# Side-chain swaps in an antibody Fv designed against a helix-turn-helix regulator

The target was a helix-turn-helix transcriptional regulator from Enterobacterales: MDKKYKIIRAREVMNLIGFRARSSFDYFYKDPENHFPAPVNITKSRYGWVSSEVDAWLAERLEARGRNNPGKDA

The starting binder was an antibody Fv: VH: QVQLQESGPGLVKPSETLSLTCAVSGYSIADNSLLGWIRQPPGKGLEWIGSIDDDGNTNYNPSLKSRVTISVDTSKNQFSLKLSSVTAADTAVYYCAGYFFGSPEGDNWGQGTLVTVSS VL: QSVLTQPPSVSAAPGQKVTISCSGSSSNFEDDYISWYQQLPGTAPKKLIYDDDFRASGIPDRFSGSKSGTSATLGITGLQTGDEADYYCGTIDITDKWVFGGGTKLEIK

The site was strongly basic. Target helices presented Arg11, Met14, Arg22 and Lys30, while strands and loops supplied Arg9, Asn41 and the stretch from Thr43 to Tyr47. Binder residues are marked HC (heavy chain) or LC (light chain) and numbered sequentially along each chain; unmarked residues belong to the target. All structures and changes in binding came from computational prediction, and none was measured experimentally.

## 1. HC p.Asn32Thr + HC p.Gly102Glu

This variant was predicted to be tolerated, with no clear gain, and was not retained. HC Thr32 lost the asparagine's hydrogen bond to Asn41. HC Glu102 kept the backbone hydrogen bond to Lys30 and added packing against Lys30 and Pro39, perhaps offsetting packing lost by HC Tyr99 and HC Phe101.

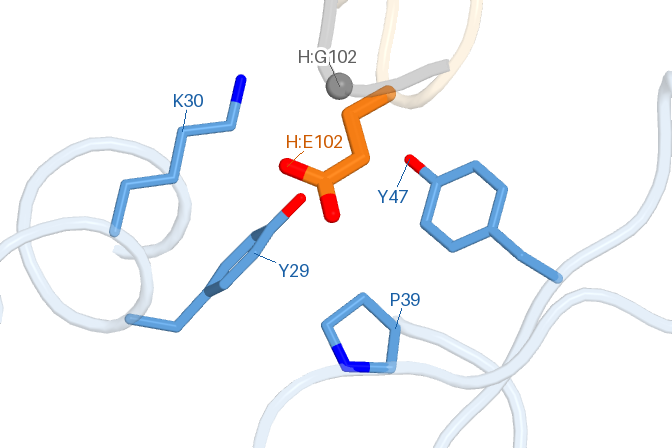
HC p.Gly102Glu, with the old residue in gray, the new in orange, and target Tyr29, Lys30, Pro39 and Tyr47 in blue. Dashes in these pictures mark polar contacts in a single prediction; the text goes by what most predictions agree on, which may be fewer bonds.

## 2. HC p.Ser103Asp + LC p.Tyr33Leu

These swaps were predicted to be damaging. LC Leu33 still rested against Arg9 but, lacking a hydroxyl, lost the hydrogen bonds to Arg9 and the Tyr47 backbone. The salt bridge from LC Asp52 to Arg9 also disappeared, while HC position 103 stayed peripheral.

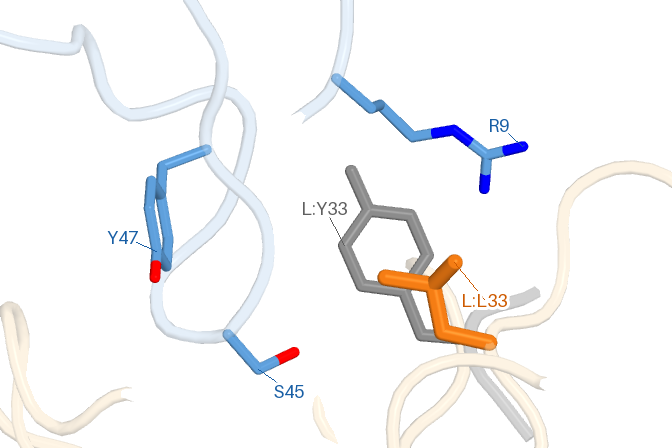
LC p.Tyr33Leu beside Arg9, Ser45 and Tyr47.

## 3. LC p.Asp31Thr + LC p.Tyr50Arg

The pair was predicted to be severely damaging. LC Asp31 had made backbone hydrogen bonds with Arg9 and Arg46, and framework residue LC Tyr50 had lain against Arg22. The variant could not be placed reliably, so repulsion between LC Arg50 and Arg22 remained a conjecture.

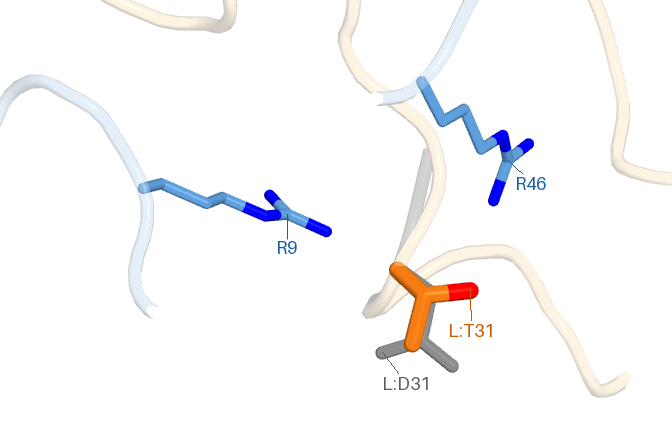
LC p.Asp31Thr, overlaid on the parent pose, with Arg9 and Arg46.

## 4. HC p.Asp54Leu + LC p.Phe54Ser

A strongly damaging effect was predicted, and no dependable complex emerged. The swaps removed a carboxylate paired with Lys44 and a ring covering Arg11, Met14 and Arg22. Either loss could have been responsible.

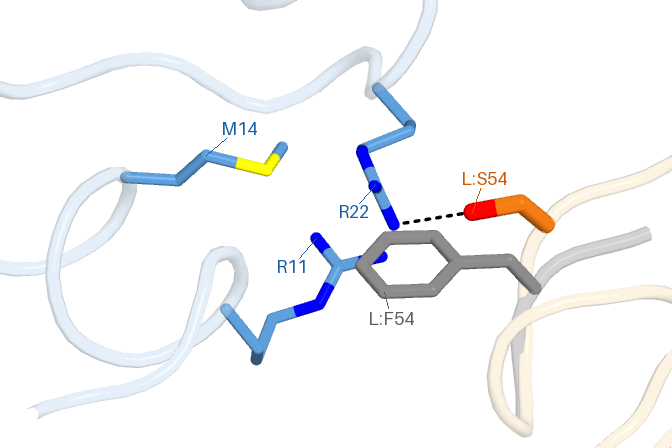
LC p.Phe54Ser with Arg11, Met14 and Arg22.

## 5. HC p.Tyr99Ser + LC p.Tyr50Ile

This combination was predicted to be damaging. In CDR-H3, HC Tyr99 had spanned Lys44, Ser45 and Tyr47, whereas serine reached only Ser45. LC Ile50 merely grazed Arg22. The smaller side chains apparently could not cover the same surface as the rings.

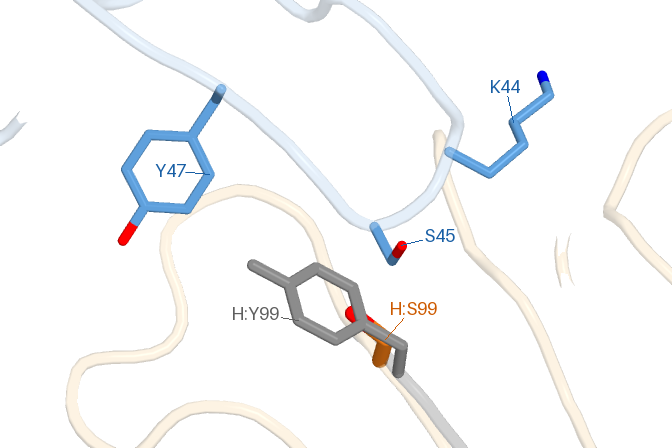
HC p.Tyr99Ser beside Lys44, Ser45 and Tyr47.

## 6. HC p.Asp53Trp + HC p.Gly102Glu

The prediction was highly damaging, with the binding geometry left uncertain. HC Asp53 had sat against Lys44, and HC Gly102 had bonded to Lys30 through its backbone. Because the glutamate was tolerated in variant 1, suspicion fell on the bulky tryptophan, which may have crowded Lys44.

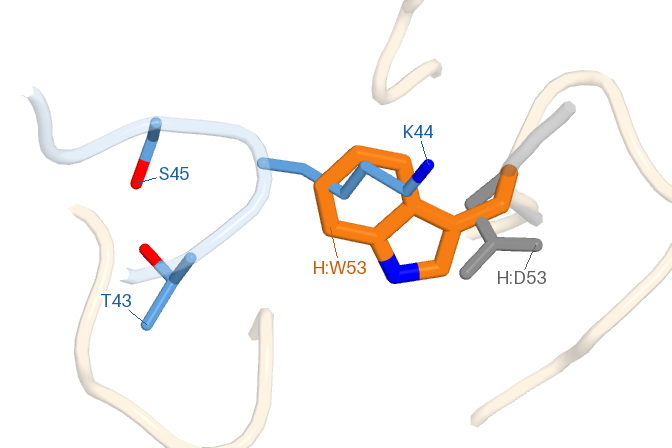
HC p.Asp53Trp, superimposed on the parent pose, with Thr43, Lys44 and Ser45.

## 7. HC p.Ser33Asp + HC p.Asp54Tyr

These swaps were predicted to be severely damaging and gave no trustworthy placement. HC Ser33 had only brushed Lys44, whereas HC Asp54 had formed a salt bridge with it. As in variant 4, removing that charge was a plausible cause, and a new aspartate in CDR-H1 brought no evident rescue.

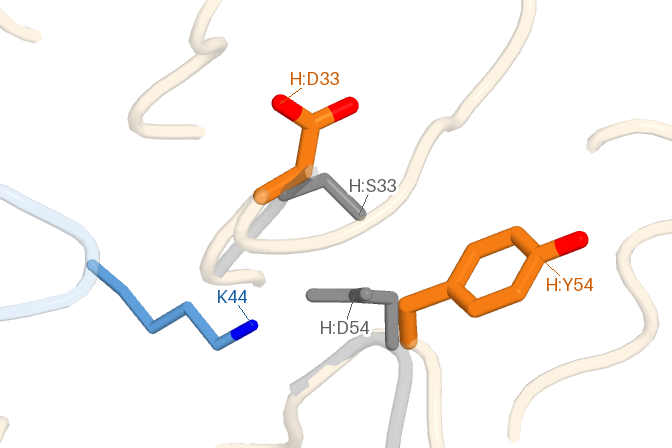
HC p.Ser33Asp + HC p.Asp54Tyr, overlaid on the parent pose, with Lys44.

## 8. HC p.Asn32Pro + LC p.Asp31Pro

Predicted to be advantageous, this variant became the parent sequence. The original residues' hydrogen bonds vanished, and neither proline contacted the target consistently. LC Asp32 switched its salt bridge from Arg46 to Arg9, LC Tyr33 exchanged its hydrogen bonds for packing against Arg46, and LC Thr91 gained a hydrogen bond to Arg46. Proline restricts the backbone, so the benefit may have come indirectly from the shape of either CDR1 loop.

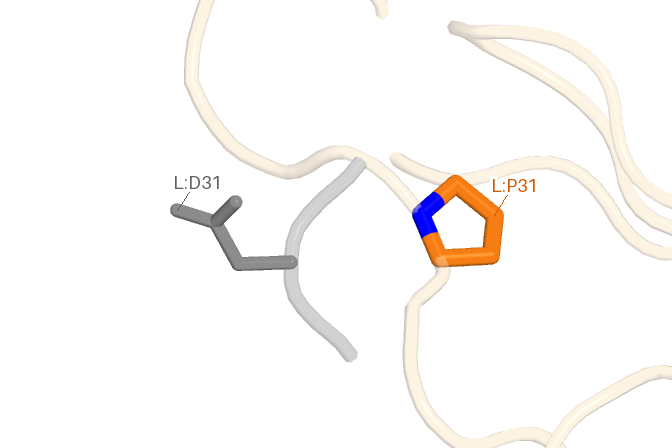
LC p.Asp31Pro, with the previous binder laid onto the new pose and no target residue near enough to draw.

## 9. HC p.Leu34Ile + HC p.Phe101Asn

The pair was predicted to be advantageous and was carried into the parent sequence. HC Ile34 packed against Lys44, which leucine had by then only skimmed. HC Asn101 replaced aromatic packing against Asn41 and Tyr47 with a hydrogen bond to Asn41, plausibly a better match for that polar amide. LC Ile94 also settled against Thr43 and Arg46, while LC Asp96 left Lys44. Neither swap could be credited alone.

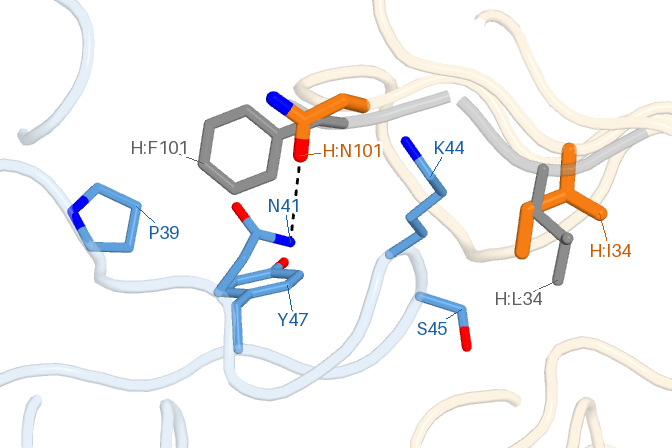
HC p.Leu34Ile + HC p.Phe101Asn with Pro39, Asn41, Lys44, Ser45 and Tyr47.

## 10. HC p.Ser103Trp + LC p.Phe54Tyr

Against the new parent sequence, this variant was predicted to be strongly damaging. LC Tyr54 kept most of the phenylalanine's packing, losing Ala10 but hydrogen bonding to the Arg11 backbone. HC Trp103 found no stable partner, where serine had lightly touched Lys30. These modest changes did not explain so large a decline.

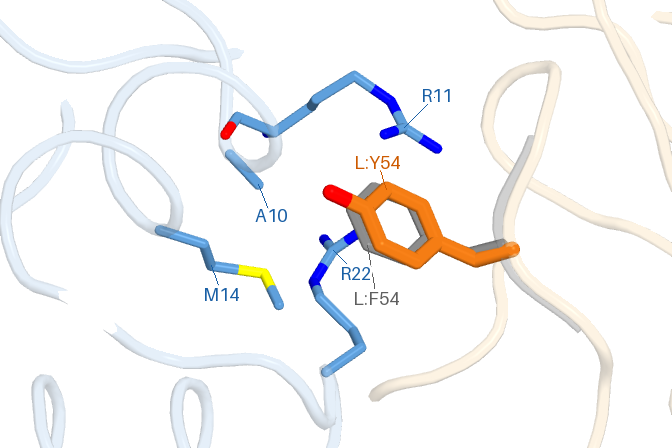
LC p.Phe54Tyr beside Ala10, Arg11, Met14 and Arg22.

## 11. LC p.Phe54His + LC p.Thr91Gln

A severely damaging outcome was predicted, without a reliable model of the complex. The more polar histidine may have suited the phenylalanine's patch around Met14 poorly, or the longer glutamine may have disrupted the threonine's hydrogen bond to Arg46.

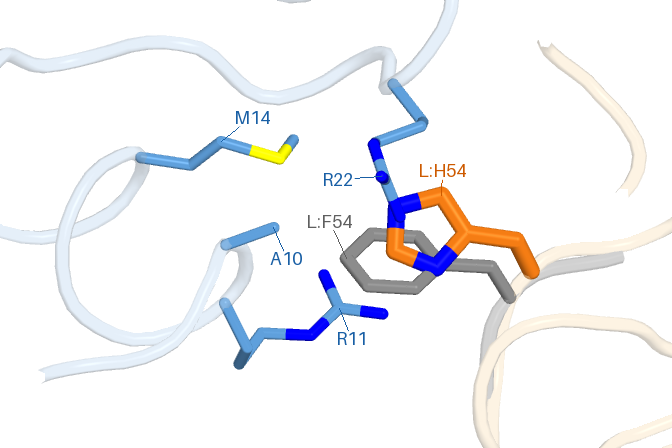
LC p.Phe54His, placed on the parent pose, with Ala10, Arg11, Met14 and Arg22.

## 12. HC p.Gly106Ser + LC p.Tyr33Glu

Together, the swaps were predicted to be highly damaging. HC position 106 had no lasting contact before or after. LC Glu33 kept the packing against Arg46 but not Arg9, and LC Ile94 lost Thr43 and Arg46. Alongside variant 2, this suggested that an aromatic face mattered here, and that complementary charge could not replace it.

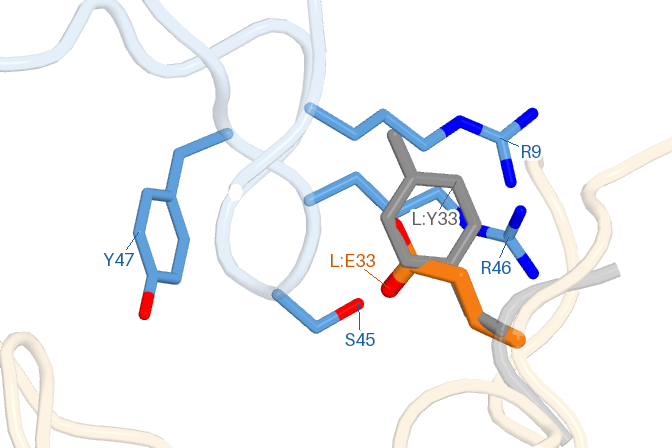
LC p.Tyr33Glu with Arg9, Ser45, Arg46 and Tyr47.

## 13. HC p.Ile34Leu + HC p.Tyr99Phe

This variant was predicted to be tolerated but neutral, leaving the parent sequence unchanged. HC Leu34 still packed against Lys44. HC Phe99 lost the tyrosine's contact with Lys44 and its hydrogen bond to the Ser45 backbone, but lay against Ser45 and Tyr47. Taken with variant 5, this suggested that the ring mattered more than the hydroxyl.

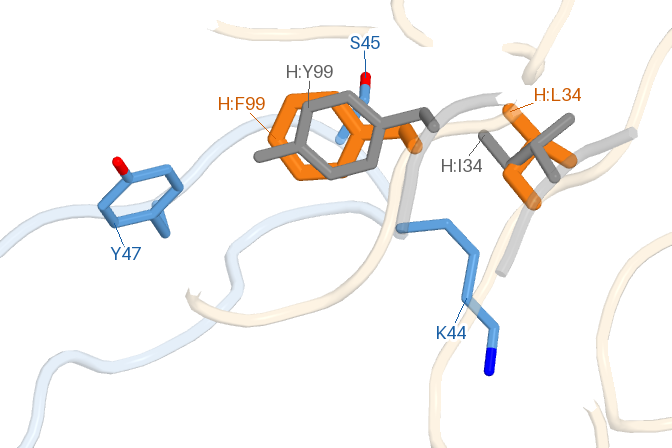
HC p.Ile34Leu + HC p.Tyr99Phe beside Lys44, Ser45 and Tyr47.

## 14. LC p.Asp51Ser + LC p.Asp52Phe

These CDR-L2 swaps were predicted to be severely damaging. The salt bridges from LC Asp51 to Arg22 and LC Asp52 to Arg9 gave way to glancing contacts with Arg9. The binder shifted and LC Thr91 lost its bond to Arg46, suggesting that the aspartates had helped orient the Fv.

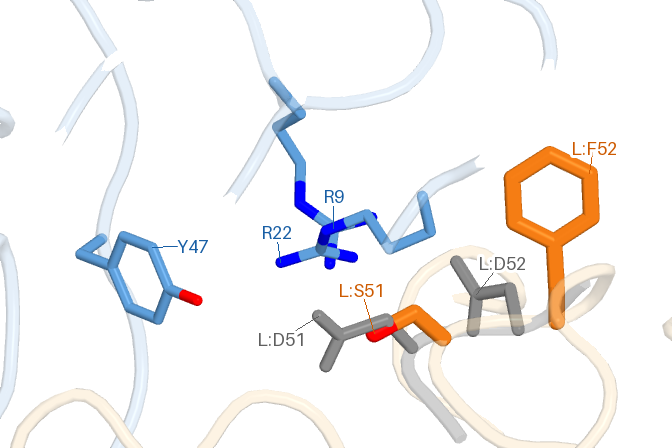
LC p.Asp51Ser + LC p.Asp52Phe with Arg9, Arg22 and Tyr47.

## 15. LC p.Tyr50Asn + LC p.Ile92Thr

The combination was predicted to be strongly damaging. LC Thr92 preserved the isoleucine's contacts and added a hydrogen bond to Ser45, but LC Asn50 lost the tyrosine's hold on Arg22. LC Tyr33 regained hydrogen bonds, while HC Tyr99 and LC Thr91 lost theirs. Losing the ring against Arg22 was a possible cause, consistent with variants 3 and 5.

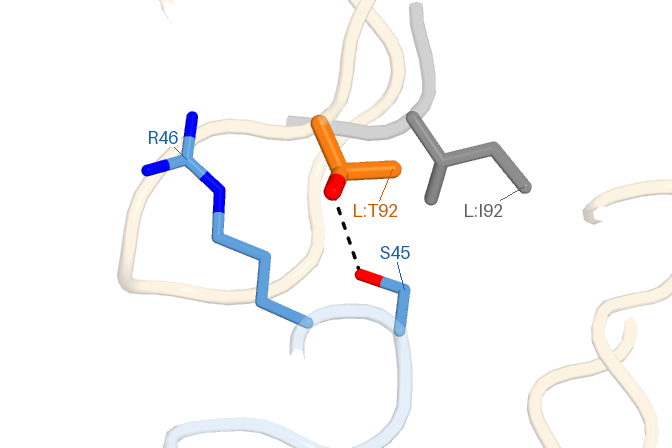
LC p.Ile92Thr beside Ser45 and Arg46.

## The final design and the preferences of the site

Variant 9 was the best overall: VH: QVQLQESGPGLVKPSETLSLTCAVSGYSIADPSILGWIRQPPGKGLEWIGSIDDDGNTNYNPSLKSRVTISVDTSKNQFSLKLSSVTAADTAVYYCAGYFNGSPEGDNWGQGTLVTVSS VL: QSVLTQPPSVSAAPGQKVTISCSGSSSNFEPDYISWYQQLPGTAPKKLIYDDDFRASGIPDRFSGSKSGTSATLGITGLQTGDEADYYCGTIDITDKWVFGGGTKLEIK

It carried HC p.Asn32Pro + HC p.Leu34Ile + HC p.Phe101Asn + LC p.Asp31Pro. It was predicted to be far better than the starting design, and its interface was modelled with confidence.

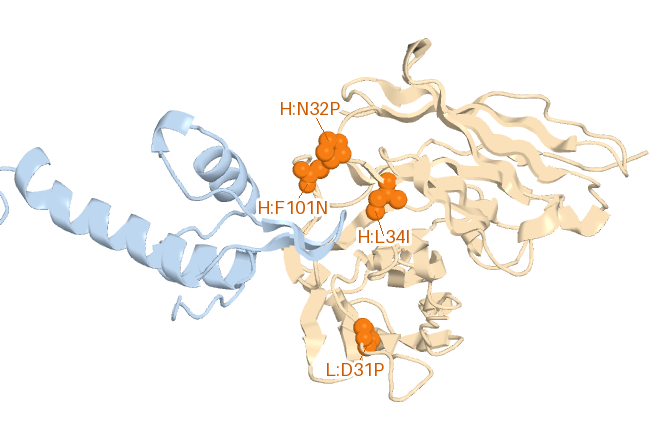
The final complex, with the target in pale blue, the binder in pale orange and side chains that differ from the start as orange spheres.

The predictions favored acidic side chains facing the target's positive charges: HC Asp53, HC Asp54 and HC Asp55 around Lys44, LC Asp32 and LC Asp52 at Arg9, LC Asp51 at Arg22, and LC Asp53 at Arg11. They also favored aromatic rings, with LC Tyr33 against Arg9 and Arg46, LC Tyr50 against Arg22, LC Phe54 over the Met14 patch, and tyrosine or phenylalanine at HC position 99 beside Ser45.

The preferred design combined these with prolines in both CDR1 loops, an aliphatic residue at HC position 34, a small amide at HC position 101 facing Asn41, and CDR-L3 contacts with Arg46. Because swaps came in pairs, each positional preference remained an inference. Within that limit, the predictions argued against removing the CDR2 aspartates, placing tryptophan at HC position 53 or 103, or replacing the light chain's interface rings, even with an acidic side chain.